A minibinder for a Bacillota DNA repair methyltransferase

The target is methylated-DNA--[protein]-cysteine S-methyltransferase from Bacillota, a protein that repairs DNA by transferring a methyl group from a damaged base to one of its own cysteines.

Target sequence: MKNFFEFVSPIGTLYIGEEDGFVIDISFEKPIGERRKTDVISKTIAEIEEYFNHKRTDFDIPIKLRGTKFQKEVYEYVRKISYGNRVSYSEVAKGIGSISRARAVGNALNKNPILILIPCHRVIKKSGEVGGFKIGLDNKNFLLNLERENYVKKI

Starting binder, 80 residues: NEEEFKEEYRELKRVAEAAGFSPEEFQQLWRYYKIFRRQGMPESRAKRRFYKLMLNIFRAHGLEDSEAYREVERLVEAAQ

Computed backbone of the complex, before any changes:
Amino acid sequence: MKNFFEFVSPIGTLYIGEEDGFVIDISFEKPIGERRKTDVISKTIAEIEEYFNHKRTDFDIPIKLRGTKFQKEVYEYVRKISYGNRVSYSEVAKGIGSISRARAVGNALNKNPILILIPCHRVIKKSGEVGGFKIGLDNKNFLLNLERENYVKKI
Amino acid sequence: NEEEFKEEYRELKRVAEAAGFSPEEFQQLWRYYKIFRRQGMPESRAKRRFYKLMLNIFRAHGLEDSEAYREVERLVEAAQ
């Protein structure tokens, strides 16, 4: 059984989709399923709310990745990028054994199925420029600034 | 501290109440507004974003056809 519920966040309306107690989708688009605020959805909303309020830096939410083998490798690597840190597309490509595939990494992150929990916003250009796009440049900058502000205070 | 953005608070609270928002809904959007401002977003841009989030709440309740929704749309346009 697939379920979803919406949460109005600082970056817009996030739809959180789950199946059998695993989060499978967090996006700006309404997914297929029943509109039900299940236990895992409620927990996900609460933790994302804490994240936006500077009360949480890591998530304890069961997720299930979907996509090609390459996409899953990218998402698993990016999940490990710590709060407040940034890496380049080339670093991700190198980290998954495909150093020449930085553009393909960008394409995979553009299709990120689980926003926030797979922190694609933490992947930027090697130049230091933020770069495109899945969530919009303003939203990406917002998330990066949110994390930088709290990270600096804790140091 | 608690008085940070006090005049903006009063203005946005009045707008939200006129639009029929609950105190809880307003406080949620107010927390987000403070984050925008603390990140250095100019007042006009932060208000525009606040109003856009109000539209999102209306859509979540299926109220896109209401007069209140249209009034908030006009606020979004004015806050460019």
């Amino acid at each position: 059984m697939k379920n979803f519920f919406e949460f109005v966040s600082p970056i817009g309306t996030l739809y959180i989709g789950e199946e059998d107690g695993f989060v499978i989708d967090i996006s700006f688009e309404k997914p297929i399923g029943e509109r039900r605020k299940t236990d895992v959805i409620s927990k996900t909303i609460a933790e994302i709310e804490e994240y936006f309020n500077h009360k949480r830096t890591d998530f304890d939410i069961p997720i299930k990745l979907r996509g090609t083998k390459f996409q899953k490798e990218v998402y698993e690597y990016v999940r490990k990028i710590s709060y407040g840190n940034r890496v380049s597309y080339s670093e991700v490509a190198k980290g998954i054994g495909s150093i020449s595939r930085a553009r393909a990494v960008g394409n995979a992150l553009n299709k990120n199925p689980i926003l926030i929990l797979i922190p694609c916003h933490r992947v930027i250009k090697k130049s230091g420029e933020v770069g495109g796009f899945k969530i919009g440049l303003d939203n990406k900058n917002f998330l990066l600034n949110l994390e930088r502000e709290n990270y600096v205070k804790k140091i | 501290n608690e008085e940070e953005f006090k005049e903006e608070y009063r203005e946005l609270k009045r707008v939200a109440e006129a639009a029929g928002f609950s105190p809880e809904e307003f406080q949620q959007l107010w927390r987000y507004y403070k984050i925008f401002r603390r990140q250095g977003m100019p007042e006009s841009r932060a208000k525009r974003r606040f109003y856009k989030l109000m539209l999102n709440i209306f859509r979540a309740h299926g109220l896109e056809d209401s007069e209140a929704y249209r009034e908030v749309e006009r606020l979004v346009e004015a806050a460019q």

The site joins a strand and loop near the target's N terminus, including Val8, Ser9 and Pro10, to a helix bearing Asp138, Asn139, Phe142 and Asn145. The binder faces it with its second and third helices. All structures and effects on binding described here are computed, not measured. Every substitution is in the binder and is made on the current lead, the best design so far, which at first is the starting sequence.

Ala60, in the binder's third helix, only grazes target Glu6. What does p.Ala60Leu do?

Computed binding goes up sharply, and this design becomes the current lead. Leu60 rests against target Glu6 and Val8, so the longer side chain probably covers strand surface that alanine cannot reach.

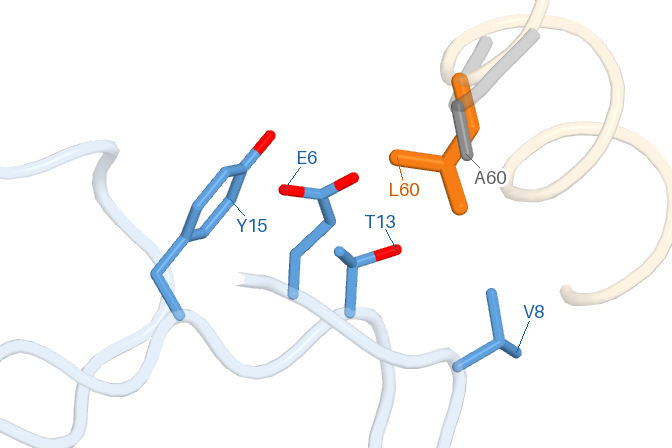
The p.Ala60Leu substitution, with the old side chain in gray, the new one in orange, and target Glu6, Val8, Thr13 and Tyr15 in blue. Each close-up shows one of several predicted models, with close polar atoms joined by dashes; some don't hold up in repeat predictions, and the text doesn't count them.

In the second helix, Ile35 lies against target Phe142, while Gln39 hydrogen-bonds to that residue's backbone and contacts target Phe142 and Asn145. How does p.Ile35Lys with p.Gln39Asn fare?

The predicted effect is strongly negative, and the pair is dropped. Lys35 bonds to the backbone of target Phe52, and the shorter Asn39 retains only target Asn145. Losing hold of target Phe142 is the likely cost, though either substitution could be responsible.

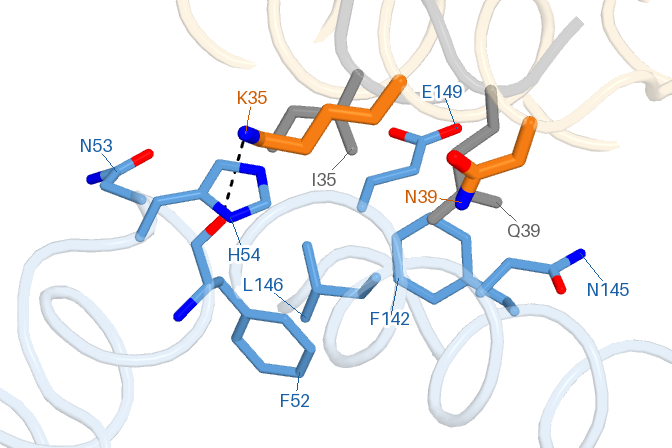
The p.Ile35Lys and p.Gln39Asn substitutions near target Phe52, Phe142 and Asn145.

Ile35 touches target Phe142, whereas Met54, in the third helix, has no lasting target contact. What follows from p.Ile35Leu with p.Met54Ala?

The pair is predicted to improve binding and joins Leu60 in the current lead. Leu35 also meets target Phe142. Its shape may suit the ring better, but the contacts do not explain the gain, and Ala54 could contribute.

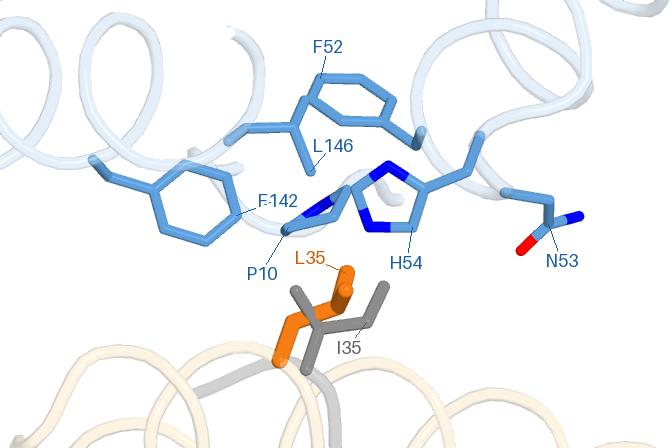
The p.Ile35Leu substitution among target Pro10, Phe52, Phe142 and Leu146.

Binder Arg31 brushes target Asn53, and binder Leu53 sits against target Val8 and Pro10. What happens with p.Arg31Leu and p.Leu53Phe?

Computed binding goes down steeply, and the current lead stays. No reliable complex is predicted, so there are no new contacts to read. A phenyl ring may be too bulky at position 53, although its effect is not isolated.

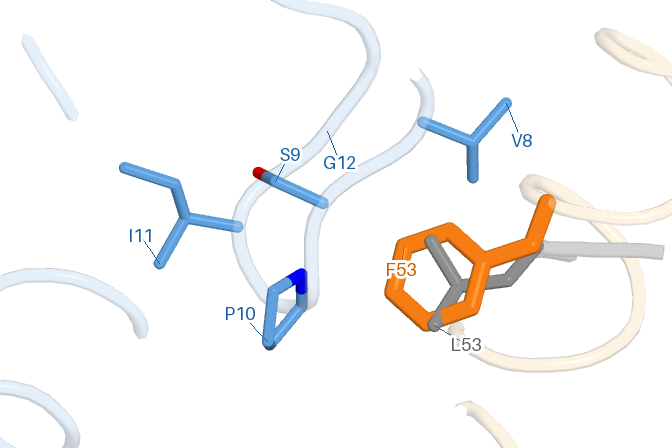
The p.Leu53Phe substitution beside target Val8 through Gly12.

Gln39 contacts target Phe142 and Asn145 and hydrogen-bonds to the former's backbone. What is the effect of p.Gln39Trp alone?

It is expected to hurt greatly and is not kept. Trp39 reaches target His54, Phe142, Leu146 and Glu149, but the hydrogen bond disappears. Leu35 also leaves target Phe142, and Asn56 and Leu60 leave target Val8, suggesting that the large ring shifts the whole binder.

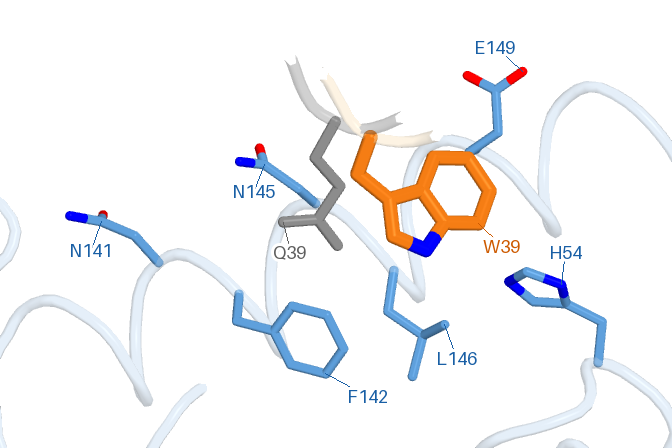
The p.Gln39Trp substitution with target His54, Phe142, Leu146 and Glu149.

Phe36 spans target Pro10 and Phe142, and Leu53 spans target Val8 and Pro10. How do p.Phe36Ile and p.Leu53Lys perform together?

They are predicted to impair binding severely and are discarded. The binder's placement becomes uncertain. Shrinking an aromatic side chain or bringing a charge against this nonpolar surface could each account for that.

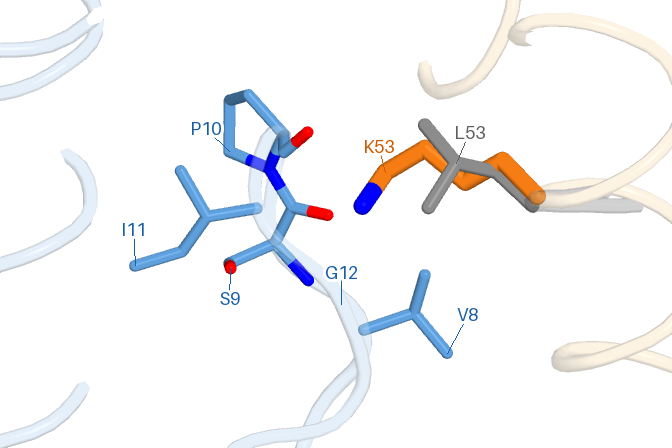
The p.Leu53Lys substitution, overlaid on the earlier pose, near target Val8 through Gly12.

Tyr9, in the binder's first helix, makes no persistent contact with the target. What comes of p.Tyr9His?

Computed binding is essentially unchanged, and the current lead keeps tyrosine. His9 does not engage the target either, as fits a position away from the interface.

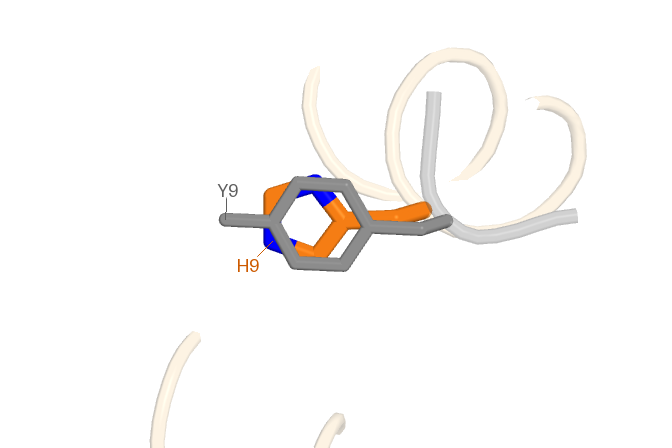
The p.Tyr9His substitution, with no target residue near enough to draw.

Tyr32 hydrogen-bonds to the backbone of target Val8 and lies along target Val8, Ser9 and Pro10. Ile57 touches target Val8, and Leu60 touches target Glu6 and Val8. What do p.Tyr32Leu, p.Ile57Tyr and p.Leu60Ala do?

Computed binding falls a long way, and none is retained. The complex cannot be modelled with confidence. Undoing the earlier gain at position 60 probably contributes, and leucine lacks tyrosine's hydroxyl, but the individual effects cannot be separated.

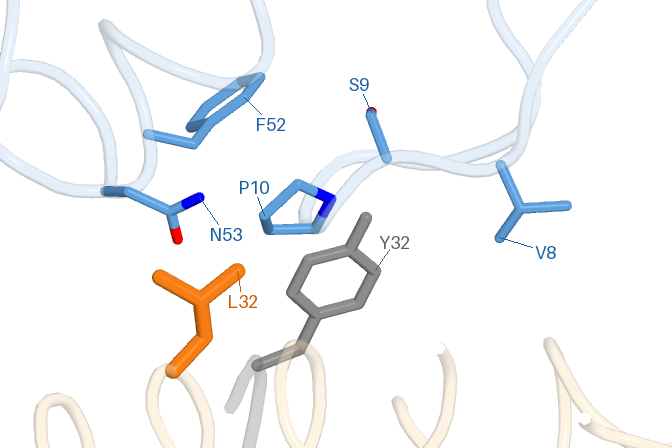
The p.Tyr32Leu substitution, overlaid on the earlier pose, with target Val8, Ser9 and Pro10.

Arg31 skims target Asn53, Leu35 meets target Phe142, and Gln39 engages target Asn145 and Phe142, including the latter's backbone. What results from p.Arg31Asn, p.Leu35Phe and p.Gln39Met?

The predicted effect is heavily negative, so the current lead stands. No dependable binding arrangement emerges. Methionine cannot replace the amide's hydrogen bond, and a ring at position 35 may crowd target Phe142, though neither explanation is tested alone.

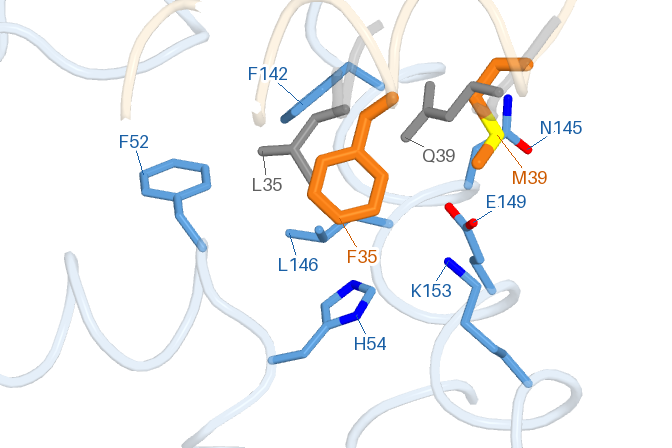
The p.Leu35Phe and p.Gln39Met substitutions near target Phe52, Phe142, Asn145 and Leu146.

Arg38 lies near the similarly charged target Lys153, and Arg45 forms a salt bridge with target Asp138. How does the design respond to p.Arg38Lys and p.Arg45Lys?

The predicted effect is about neutral, and neither is adopted. Lys38 grazes target Glu149, while Lys45 preserves the salt bridge, which apparently accepts either positive side chain.

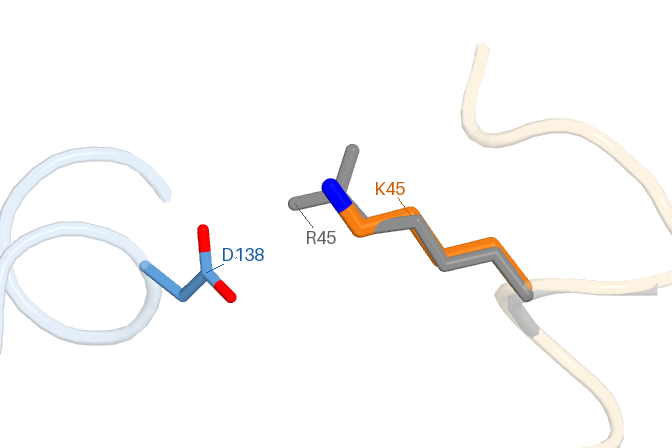
The p.Arg45Lys substitution opposite target Asp138.

Gln28, in the second helix, hydrogen-bonds to the backbone of target Val8. What does p.Gln28Tyr bring?

It is predicted to impair binding greatly and is set aside. Tyr28 keeps that bond and adds one to target Glu49, but Tyr32 loses its own backbone bond and its packing against target Val8 and Ser9. The new ring seems to displace a more valuable neighbor.

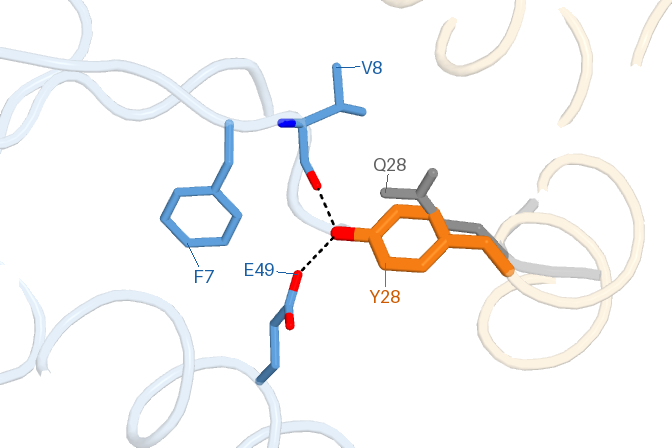
The p.Gln28Tyr substitution with target Phe7, Val8 and Glu49.

Arg49 hydrogen-bonds to target Asn139 and the backbone of target Pro10, while Asn56 leans on target Val8. What is the result of p.Arg49Ile with p.Asn56Trp?

Computed binding drops sharply, and the pair is rejected. The binder has no trustworthy modelled position. Isoleucine cannot supply arginine's hydrogen bonds, and tryptophan may be too large beside the target strand; either could matter.

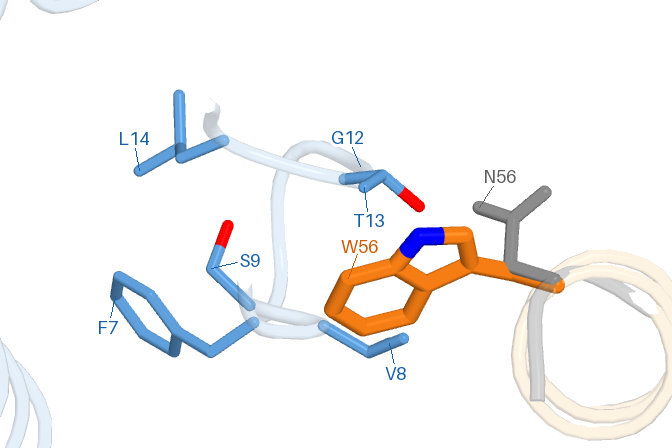
The p.Asn56Trp substitution, overlaid on the earlier pose, near target Val8, Gly12 and Thr13.

Asn1 has no regular target partner, Arg38 is near target Lys153, and Asn56 touches target Val8. Where do p.Asn1Gln, p.Arg38Glu and p.Asn56Gln take the design?

Computed binding holds roughly level, leaving the current lead in place. Gln1 remains unengaged, Glu38 brushes target Glu149, and Gln56 hydrogen-bonds to the backbone and side chain of target Thr13. Leu60 trades target Val8 for Thr13. The new polar bonds may merely offset lost nonpolar contact.

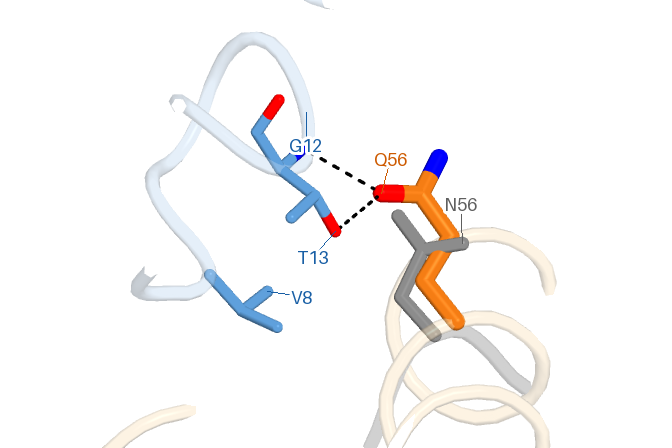
The p.Asn56Gln substitution beside target Val8, Gly12 and Thr13.

Gln28 bonds to the backbone of target Val8, Arg49 bonds to target Pro10 and Asn139, and Leu53 covers target Val8 and Pro10. What about p.Gln28Trp, p.Arg49Gln and p.Leu53Ser?

The combination is expected to hurt badly and goes no further. Its docking is too uncertain to interpret. Added bulk at position 28, shorter reach at 49 and less nonpolar surface at 53 are all plausible causes.

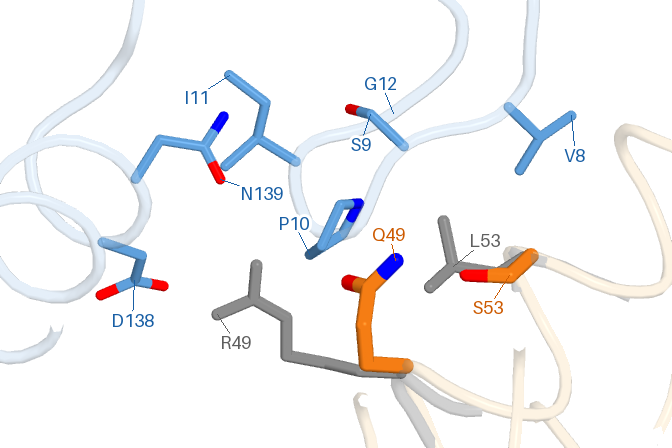
The p.Leu53Ser and p.Arg49Gln substitutions, overlaid on the earlier pose, with target Val8, Pro10 and Asn139.

Phe36 rests on target Pro10 and Phe142, and Arg49 links the backbone of target Pro10 to target Asn139. How do p.Phe36Leu and p.Arg49Asp turn out?

The predicted effect is large and negative, and the current lead is unchanged. No convincing complex forms in the prediction. Leucine offers less surface than phenylalanine, and aspartate may be repelled by nearby target Asp138.

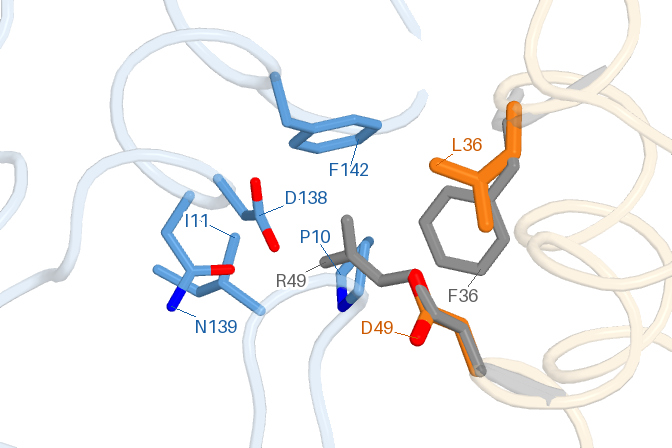
The p.Phe36Leu and p.Arg49Asp substitutions, overlaid on the earlier pose, near target Pro10, Asp138, Asn139 and Phe142.

Gln28 offers its amide to the backbone of target Val8. What happens with p.Gln28Leu?

Computed binding hardly moves, and glutamine stays. Leu28 makes only glancing contact with target Val8, so this hydrogen bond appears dispensable. That supports reading the Tyr28 result as a problem of bulk.

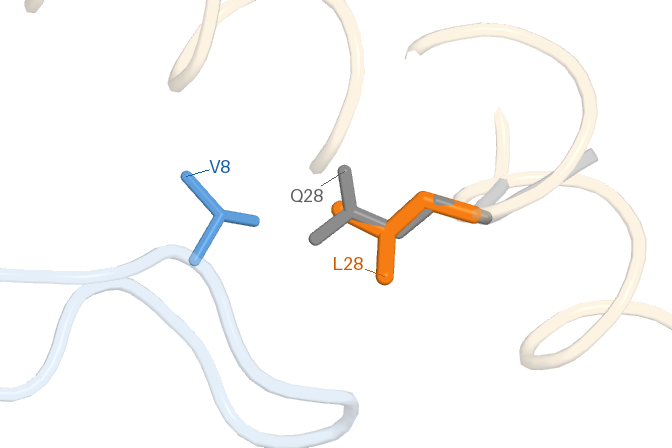
The p.Gln28Leu substitution next to target Val8.

Arg38 sits close to target Lys153, while binder Lys52 and His61 lack stable target contacts. What do p.Arg38Asn, p.Lys52Gln and p.His61Lys do together?

They are expected to help, and all three enter the current lead. Asn38 grazes target Glu149, and Gln52 and Lys61 remain unengaged. Leu60 gains contact with target Thr13, while Arg49 loses its bond to target Asn139. Relief of charge repulsion is conceivable, but the design containing Glu38 also removes that positive charge without a gain. The contacts leave this result unexplained.

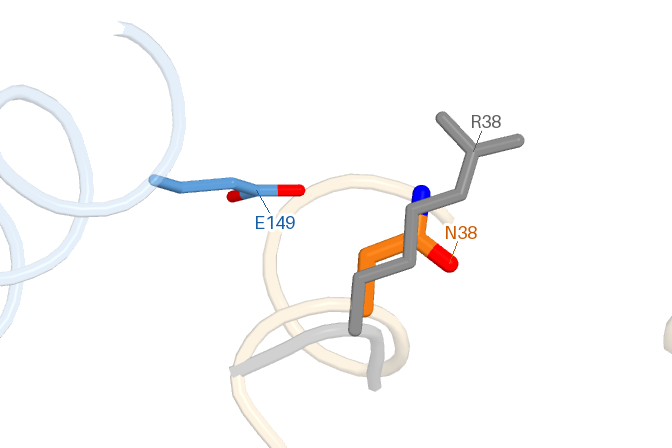
The p.Arg38Asn substitution beside target Glu149.

Asn38 lightly touches target Glu149, and Leu53 fits against target Val8 and Pro10. What follows from p.Asn38Tyr and p.Leu53Ile?

Computed binding goes down by a wide margin, and neither is kept. Tyr38 still only skims target Glu149, Ile53 makes faint contact with target Val8, Ser9 and Pro10, and Tyr32 loses its packing against target Val8. Isoleucine branches nearer the backbone and probably fills this space poorly, though Tyr38 may share responsibility.

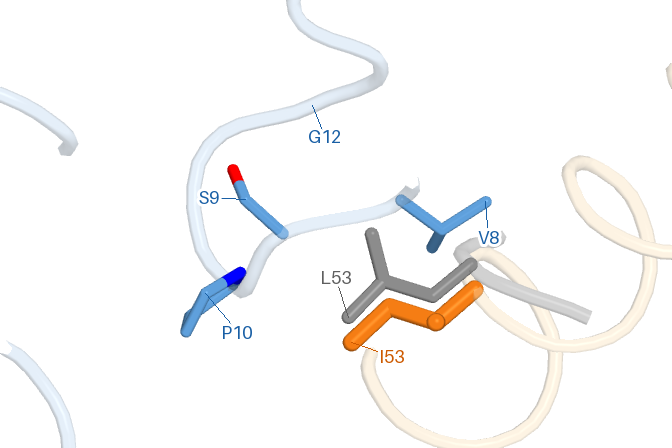
The p.Leu53Ile substitution with target Val8, Ser9, Pro10 and Gly12.

Gln28 and Tyr32 bond to the backbone of target Val8, Tyr32 also lines target Val8 through Pro10, and Asn56 touches target Val8. How do p.Gln28Trp, p.Tyr32Phe and p.Asn56His fare?

They are predicted to impair binding strongly and are not carried forward. Trp28 finds no lasting partner, and Phe32 keeps the ring contacts without the hydrogen bond. His56 touches target Val8 and bonds to target Thr13, while Leu53 loses target Val8. The missing hydroxyl and the bulk at position 28 are both reasonable suspects.

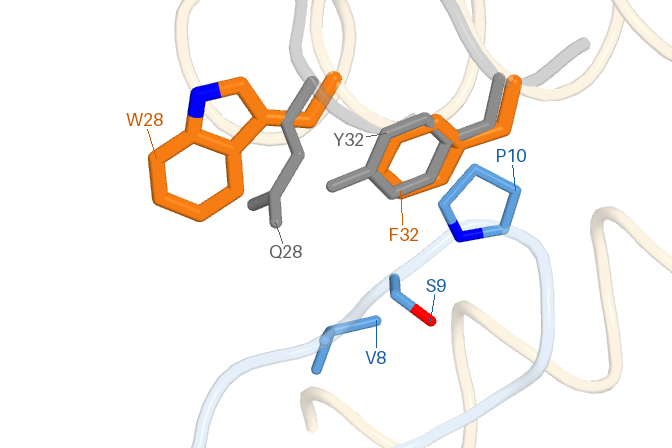
The p.Tyr32Phe and p.Gln28Trp substitutions near target Val8, Ser9 and Pro10.

The best design overall carries p.Ile35Leu, p.Arg38Asn, p.Lys52Gln, p.Met54Ala, p.Ala60Leu and p.His61Lys. Its computed binding is far better than that of the starting binder, and its interface is predicted with confidence.

Final sequence: NEEEFKEEYRELKRVAEAAGFSPEEFQQLWRYYKLFRNQGMPESRAKRRFYQLALNIFRLKGLEDSEAYREVERLVEAAQ

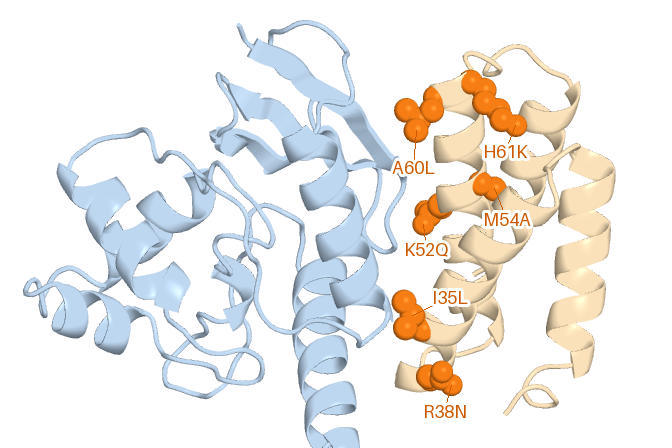
The whole final complex, with the target in pale blue, the binder in pale orange, and side chains that differ from the start as orange spheres.

The predictions favor a binder that covers target Val8, Pro10 and Phe142 with closely fitting nonpolar side chains. Leu53 and Ile57 meet target Val8, Leu53 and Phe36 meet target Pro10, and Phe36 and Leu35 meet target Phe142. Leucine at position 60, the only gain traced to a single substitution, extends that cover to target Glu6 and, in the final design, Thr13.

They also favor side chains that donate hydrogen bonds to the target backbone: Tyr32 to target Val8, Gln39 to target Phe142 and Arg49 to target Pro10. The evidence for positions 32 and 49, like that for 35, 36, 53 and 57, comes only from combined substitutions. There is more freedom around the edge, where binder position 28 accepts leucine, 45 accepts lysine, 56 accepts glutamine and 38 accepts several polar residues.

The predictions argue against large rings at binder positions 28 and 39, and against designs that shrink Phe36 or alter the shape or polarity of Leu53. Against this target, a side chain that adds contacts is still expected to hurt if it pulls its neighbors off target Val8 or Phe142.